User: How can a small helical binder grip a site where oily side chains sit among lysines and polar loop backbone? The target is a bacterial MmcQ-like protein.

Target sequence: MNIEELRDYCISKHLSTEETPFGPDTLVFKVLGKVFLLVGLDQVDQLTFNVKCDPEYAVELREKYEHTVLPGYHMNKKHWNTVHANRQLPDQKLKELIDHSFDLVVQSLPKKEREKIQN

Starting minibinder: MREEARRLKRRIRRALRRVRNEEDREYLRHLGDLTDEMLIIYMEEDIVDVEALERLLREIERQ

Co-folded model of the target and the binder:
Amino acid sequence: MNIEELRDYCISKHLSTEETPFGPDTLVFKVLGKVFLLVGLDQVDQLTFNVKCDPEYAVELREKYEHTVLPGYHMNKKHWNTVHANRQLPDQKLKELIDHSFDLVVQSLPKKEREKIQN
Amino acid sequence: MREEARRLKRRIRRALRRVRNEEDREYLRHLGDLTDEMLIIYMEEDIVDVEALERLLREIERQ
């Protein structure tokens, strides 16, 4: 998965936004104001992105995909993984990890906000 | 939260002058290079583990 495919998938999610709140080098994808994915644009050779993950599932993913799913780099390692987009994971699995992050963030929203999200 | 982020960022900058561990220095430099807005988002979205960061800062401040 390249950066254009990653970006396209993230913005396809319901009520998601693409933002550069920190300048041109980092894309931030939000759902109703909450971040579900961050990606650095200054990566030439290896695209990585950062997603929220259930803590127990994060450990399972890191064990299974030891060189591809890593503890969030310079992030809260309990809740965030750094994922290599071009190593061993197929695009479908990468999309599942993005969906997982999106769903966790939506579940963390107040009920009033969650009701805005449609299937 | 803006005031808290500014205070935390000042603590980080002071700690960078004293930190001895290279991995901790690299981590603190990353956080210190964030804009105030980015650090606020990191804190609000649990992107940074604030409790762990505060423990690290207290350790460095005690040196």

Reply: It has to cover nonpolar surface without stranding polar groups that lose their water. The structures and outcomes here all come from computational prediction, with no experimental check.

User: The first trial changes binder aspartate 49 to leucine, in a loop resting on target Asn76. What happens?

Reply: Predicted affinity falls, and the variant cannot be placed reliably on the target. An oily side chain may be a poor neighbour for the asparagine's polar amide.

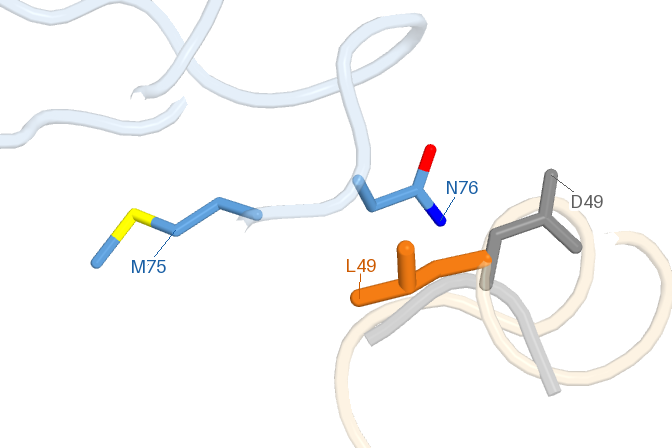
Aspartate 49 to leucine, laid onto the parent's pose near target Met75 and Asn76, with the old side chain gray, the new one orange and target residues blue. Throughout, dashed lines are the polar contacts of just the one model drawn; some don't hold up in repeat predictions, and the text doesn't count them.

User: What about aspartate 49 to histidine, beside the same asparagine?

Reply: This too is a poorer predicted binder, with an uncertain pose. Polarity alone seems insufficient, so aspartate's charge or small size may matter.

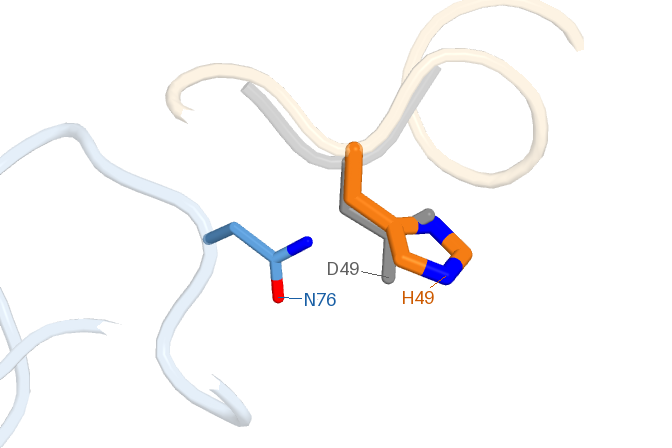
Aspartate 49 to histidine, beside target Asn76.

User: The backbone of binder Asp46, in that loop, hydrogen-bonds to target Asn76 and Trp80. How does aspartate 46 to proline fare?

Reply: The calculation disfavors it and finds no dependable arrangement. Proline lacks an amide hydrogen and restricts the backbone, which could upset the loop's bonding.

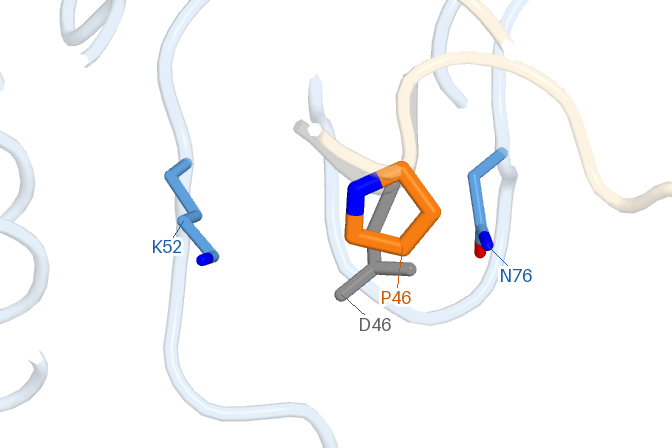
Aspartate 46 to proline, with target Lys52 and Asn76.

User: And tyrosine 42 to isoleucine, where the binder's third helix meets target Leu38?

Reply: It is predicted to be damaging. The docking becomes unclear, perhaps because a short, branched side chain cannot match the ring's reach.

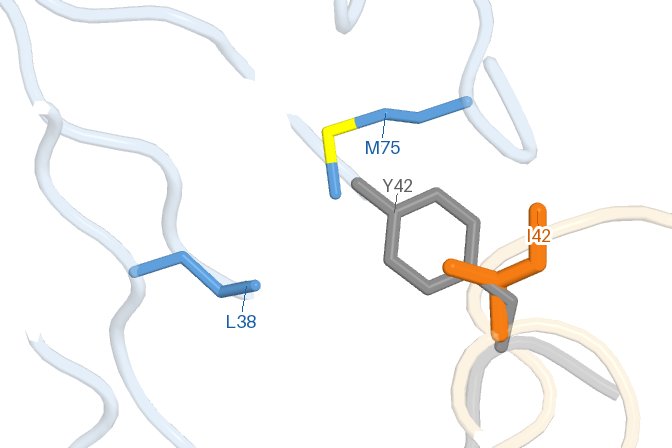
Tyrosine 42 to isoleucine, with target Leu38 and Met75.

User: Binder Ile47, in the loop, touches target Val35, Met75 and Trp80 and shares a backbone hydrogen bond with Asn76. What does isoleucine 47 to valine do?

Reply: Predicted affinity falls, and no convincing complex emerges. Losing a methyl group probably leaves this hydrophobic patch underfilled.

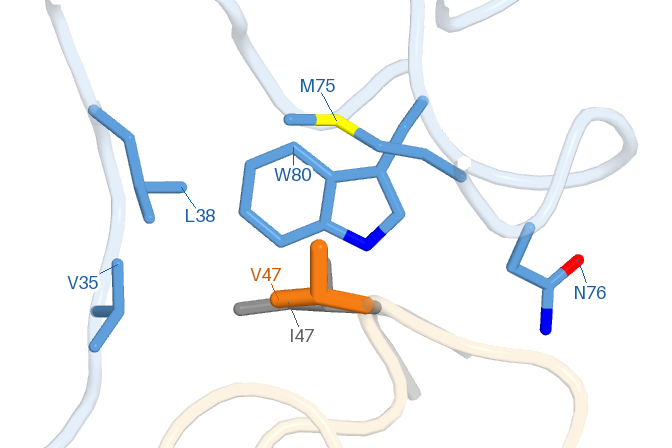
Isoleucine 47 to valine, among target Val35, Leu38, Met75, Asn76 and Trp80.

User: Binder Met38, on the third helix, lies against target Phe22. What about methionine 38 to glutamine?

Reply: This is a better predicted binder and becomes the parent sequence. Gln38 keeps the Phe22 contact and hydrogen-bonds to the backbone of target Pro21. A similar length with a polar tip likely lets it do both jobs.

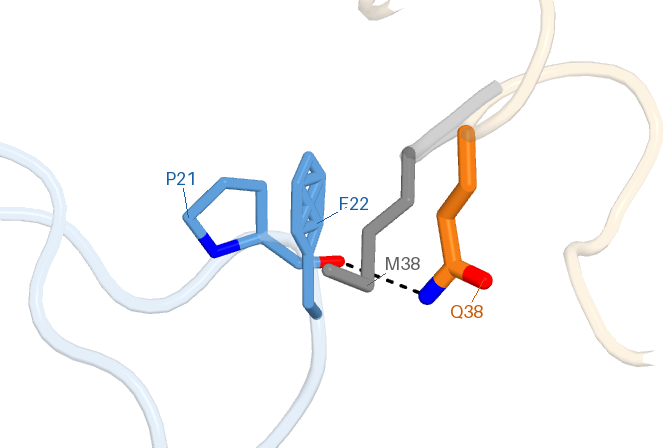
Methionine 38 to glutamine, with target Pro21 and Phe22.

User: Binder Ile47 now touches target Leu38, Met75 and Trp80. How does isoleucine 47 to phenylalanine compare?

Reply: The calculation strongly disfavors it. The ring keeps those contacts and the backbone bond, and also reaches target Phe22 and Val35, so the contacts do not explain the loss. Crowding is one possibility.

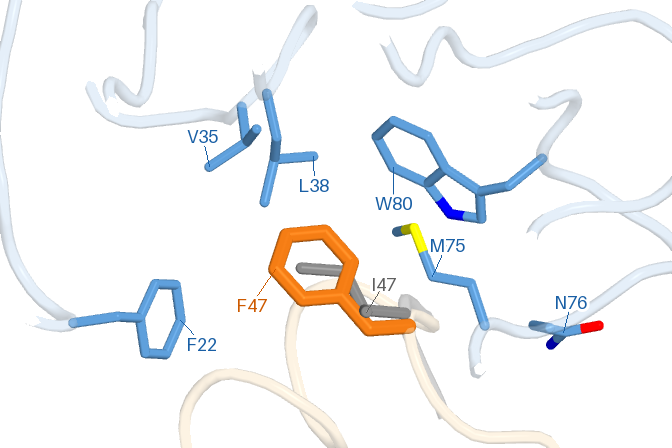
Isoleucine 47 to phenylalanine, among target Phe22, Val35, Leu38, Met75, Asn76 and Trp80.

User: Binder Leu34 sits in a loop with no consistent target contact. What comes of leucine 34 to phenylalanine?

Reply: Predicted affinity rises, and Phe34 joins Gln38 in the parent sequence. It meets target Phe22, suggesting useful packing between aromatic rings.

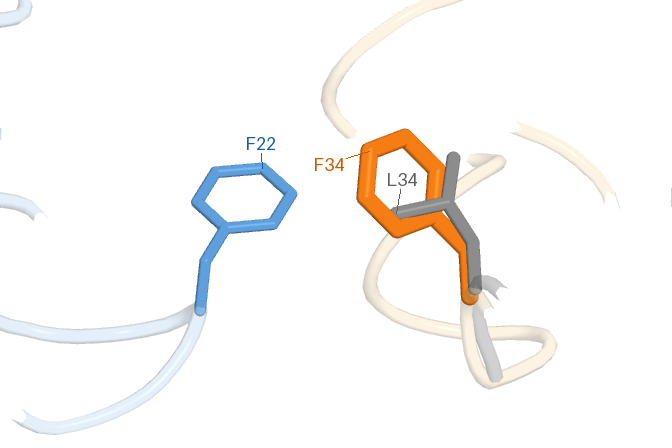
Leucine 34 to phenylalanine, beside target Phe22.

User: And isoleucine 47 to tryptophan, where the isoleucine still rests on target Leu38, Met75 and Trp80?

Reply: That gives a far poorer predicted binder, without a trustworthy pose. With smaller and larger replacements both losing, the patch appears to suit isoleucine's particular shape.

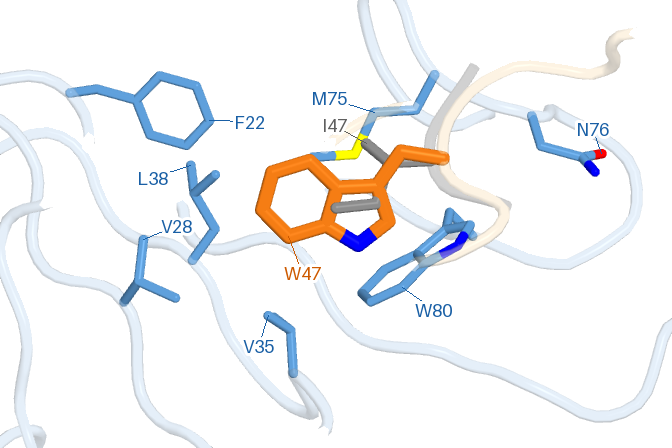
Isoleucine 47 to tryptophan, among target Phe22, Val28, Val35, Leu38, Met75, Asn76 and Trp80.

User: Binder Ile41, on the third helix, covers target Pro21 and Phe22. What does isoleucine 41 to glutamine do?

Reply: Predicted affinity falls sharply, and the binder's placement is unresolved. An amide probably covers these nonpolar rings poorly, even though glutamine suits position 38, a helical turn away.

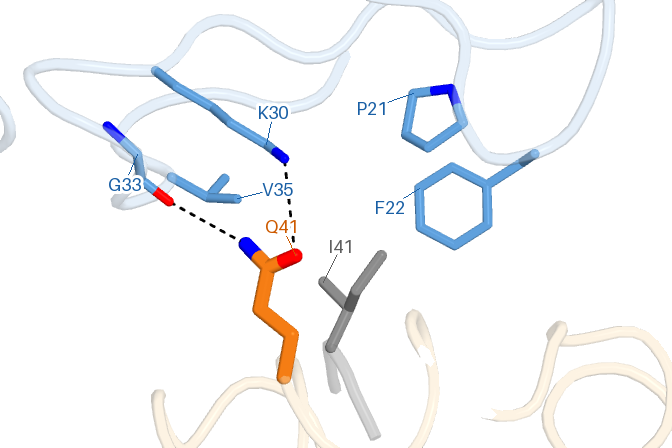
Isoleucine 41 to glutamine, with target Pro21, Phe22, Lys30, Gly33 and Val35.

User: On the second helix, binder Tyr27 leans on target His74. What about tyrosine 27 to glutamine?

Reply: It is predicted to be very damaging. Gln27 only grazes His74, suggesting that the histidine needs a broad surface such as tyrosine's ring to lie against.

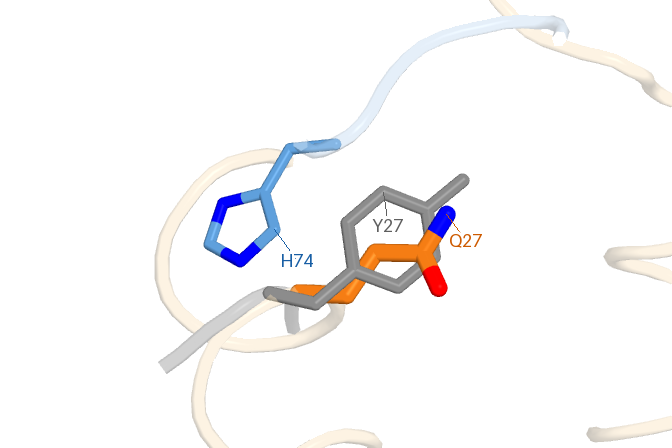
Tyrosine 27 to glutamine, beside target His74.

User: In the current parent sequence, Tyr42 contacts target Phe22. How does tyrosine 42 to leucine fare?

Reply: It is a poorer predicted binder. Leu42 still touches Phe22, and binder Asp46 gains a hydrogen bond to target Asn76, but binder Ile41 loses target Pro21. Since both aliphatic substitutions here lose, the ring may help seat the helix.

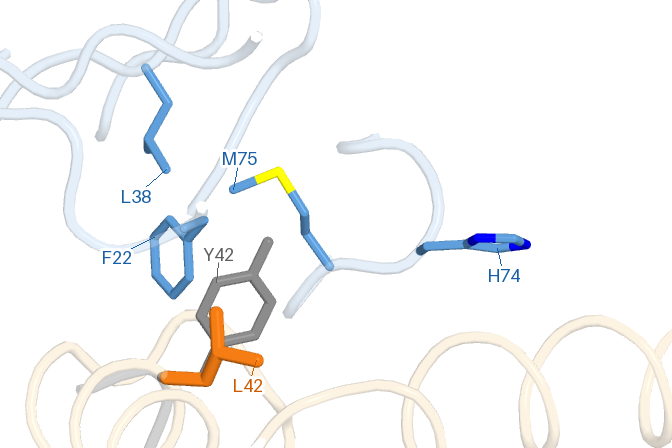
Tyrosine 42 to leucine, with target Phe22, Leu38, His74 and Met75.

User: Binder His30, on the second helix, also touches target His74. What happens with histidine 30 to methionine?

Reply: The calculation disfavors it heavily and yields no reliable binding geometry. A flexible chain may be a poor substitute for a flat, polar ring against that histidine.

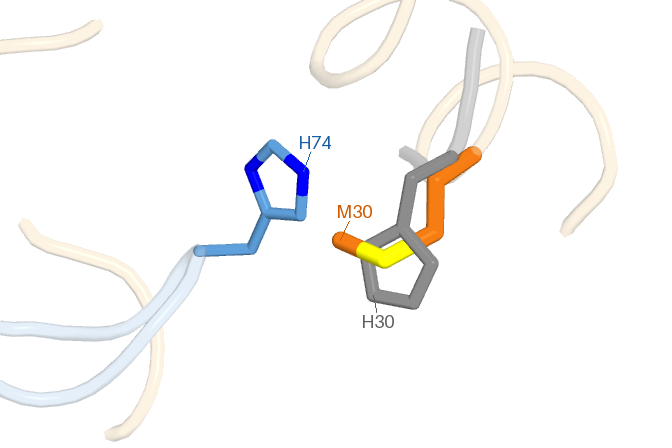
Histidine 30 to methionine, beside target His74.

User: What about isoleucine 41 to valine, at the contact with target Pro21 and Phe22?

Reply: Predicted affinity falls steeply. Val41 retains Phe22 but no longer reaches Pro21. Taken with the glutamine trial, this suggests that the position needs both nonpolar character and enough length.

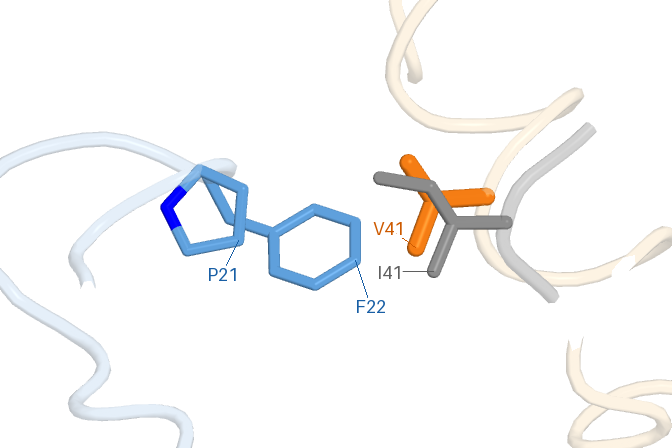
Isoleucine 41 to valine, with target Pro21 and Phe22.

User: Binder Phe34 lies against target Phe22. What does phenylalanine 34 to aspartate do?

Reply: It makes a much poorer predicted binder, whose position on the target is uncertain. The likely cost is losing ring packing while putting a charge beside a hydrophobic surface.

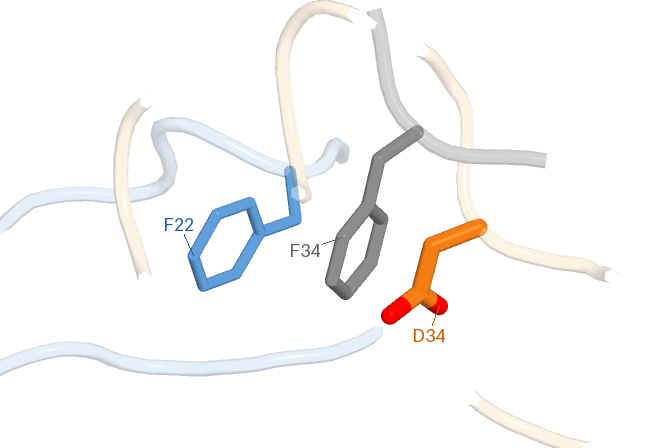
Phenylalanine 34 to aspartate, beside target Phe22.

User: Binder Glu45, on the third helix, touches target Lys34 and Val35 and hydrogen-bonds to the valine's backbone. And glutamate 45 to aspartate?

Reply: The substitution is predicted to be advantageous and enters the parent sequence. Asp45 keeps those interactions and adds a salt bridge to target Lys34. Binder Asp46 also gains a salt bridge to target Lys52, and binder Ile47 picks up target Val35. The shorter side chain may let the adjoining loop settle more snugly.

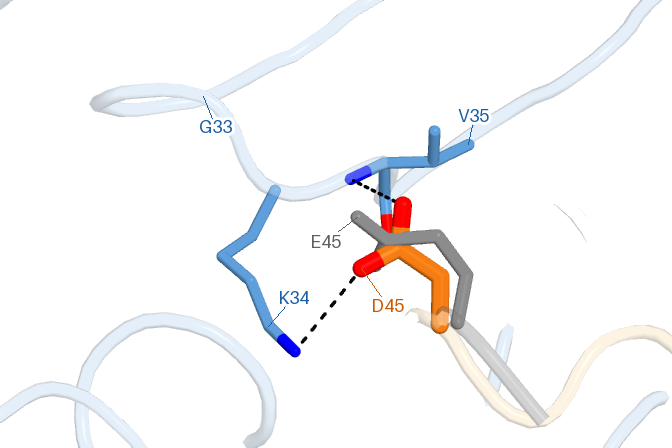
Glutamate 45 to aspartate, with target Gly33, Lys34 and Val35.

User: With Asp45 in place, what about phenylalanine 34 to leucine, at the contact with target Phe22?

Reply: Predicted affinity falls, so Phe34 stays. Leucine does touch Phe22 here, but binder Ile47 loses target Val35. As in the reverse substitution, the aromatic ring seems the better partner, and it may help orient the binder.

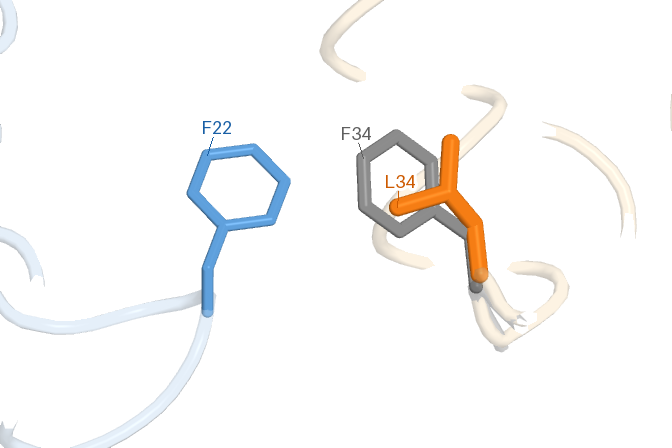
Phenylalanine 34 to leucine, beside target Phe22.

User: Which design ranks highest overall?

Reply: The one combining methionine 38 to glutamine, leucine 34 to phenylalanine and glutamate 45 to aspartate. It is a far better predicted binder than the start, with a confidently modelled interface.

Its sequence: MREEARRLKRRIRRALRRVRNEEDREYLRHLGDFTDEQLIIYMEDDIVDVEALERLLREIERQ

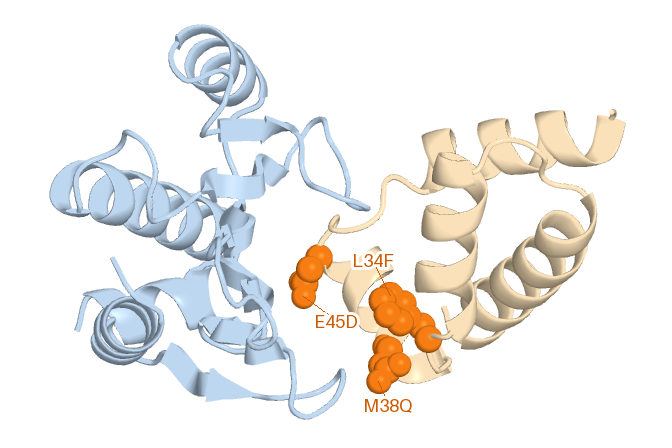
The whole final complex, with the target pale blue, the binder pale orange and side chains that differ from the start as orange spheres.

User: So what does this target want from a binder?

Reply: The predictions favor close packing around target Pro21 and Phe22, using aromatic rings at binder positions 34 and 42, isoleucine at 41, and a glutamine at 38 that bonds to the target backbone. Against target His74, they favor the rings of binder Tyr27 and His30.

At binder position 47 they prefer isoleucine, which fits against target Val35, Leu38, Met75 and Trp80 while its backbone pairs with Asn76. Around it they favor short acidic side chains, with binder Asp45 and Asp46 meeting target Lys34 and Lys52, and binder Asp49 beside target Asn76.

On the binder, the calculations argue against shrinking either isoleucine, bulky rings at 47, proline at 46, leucine or histidine at 49, a polar group at 34 or 41, and giving up the rings at 27, 30, 34 or 42.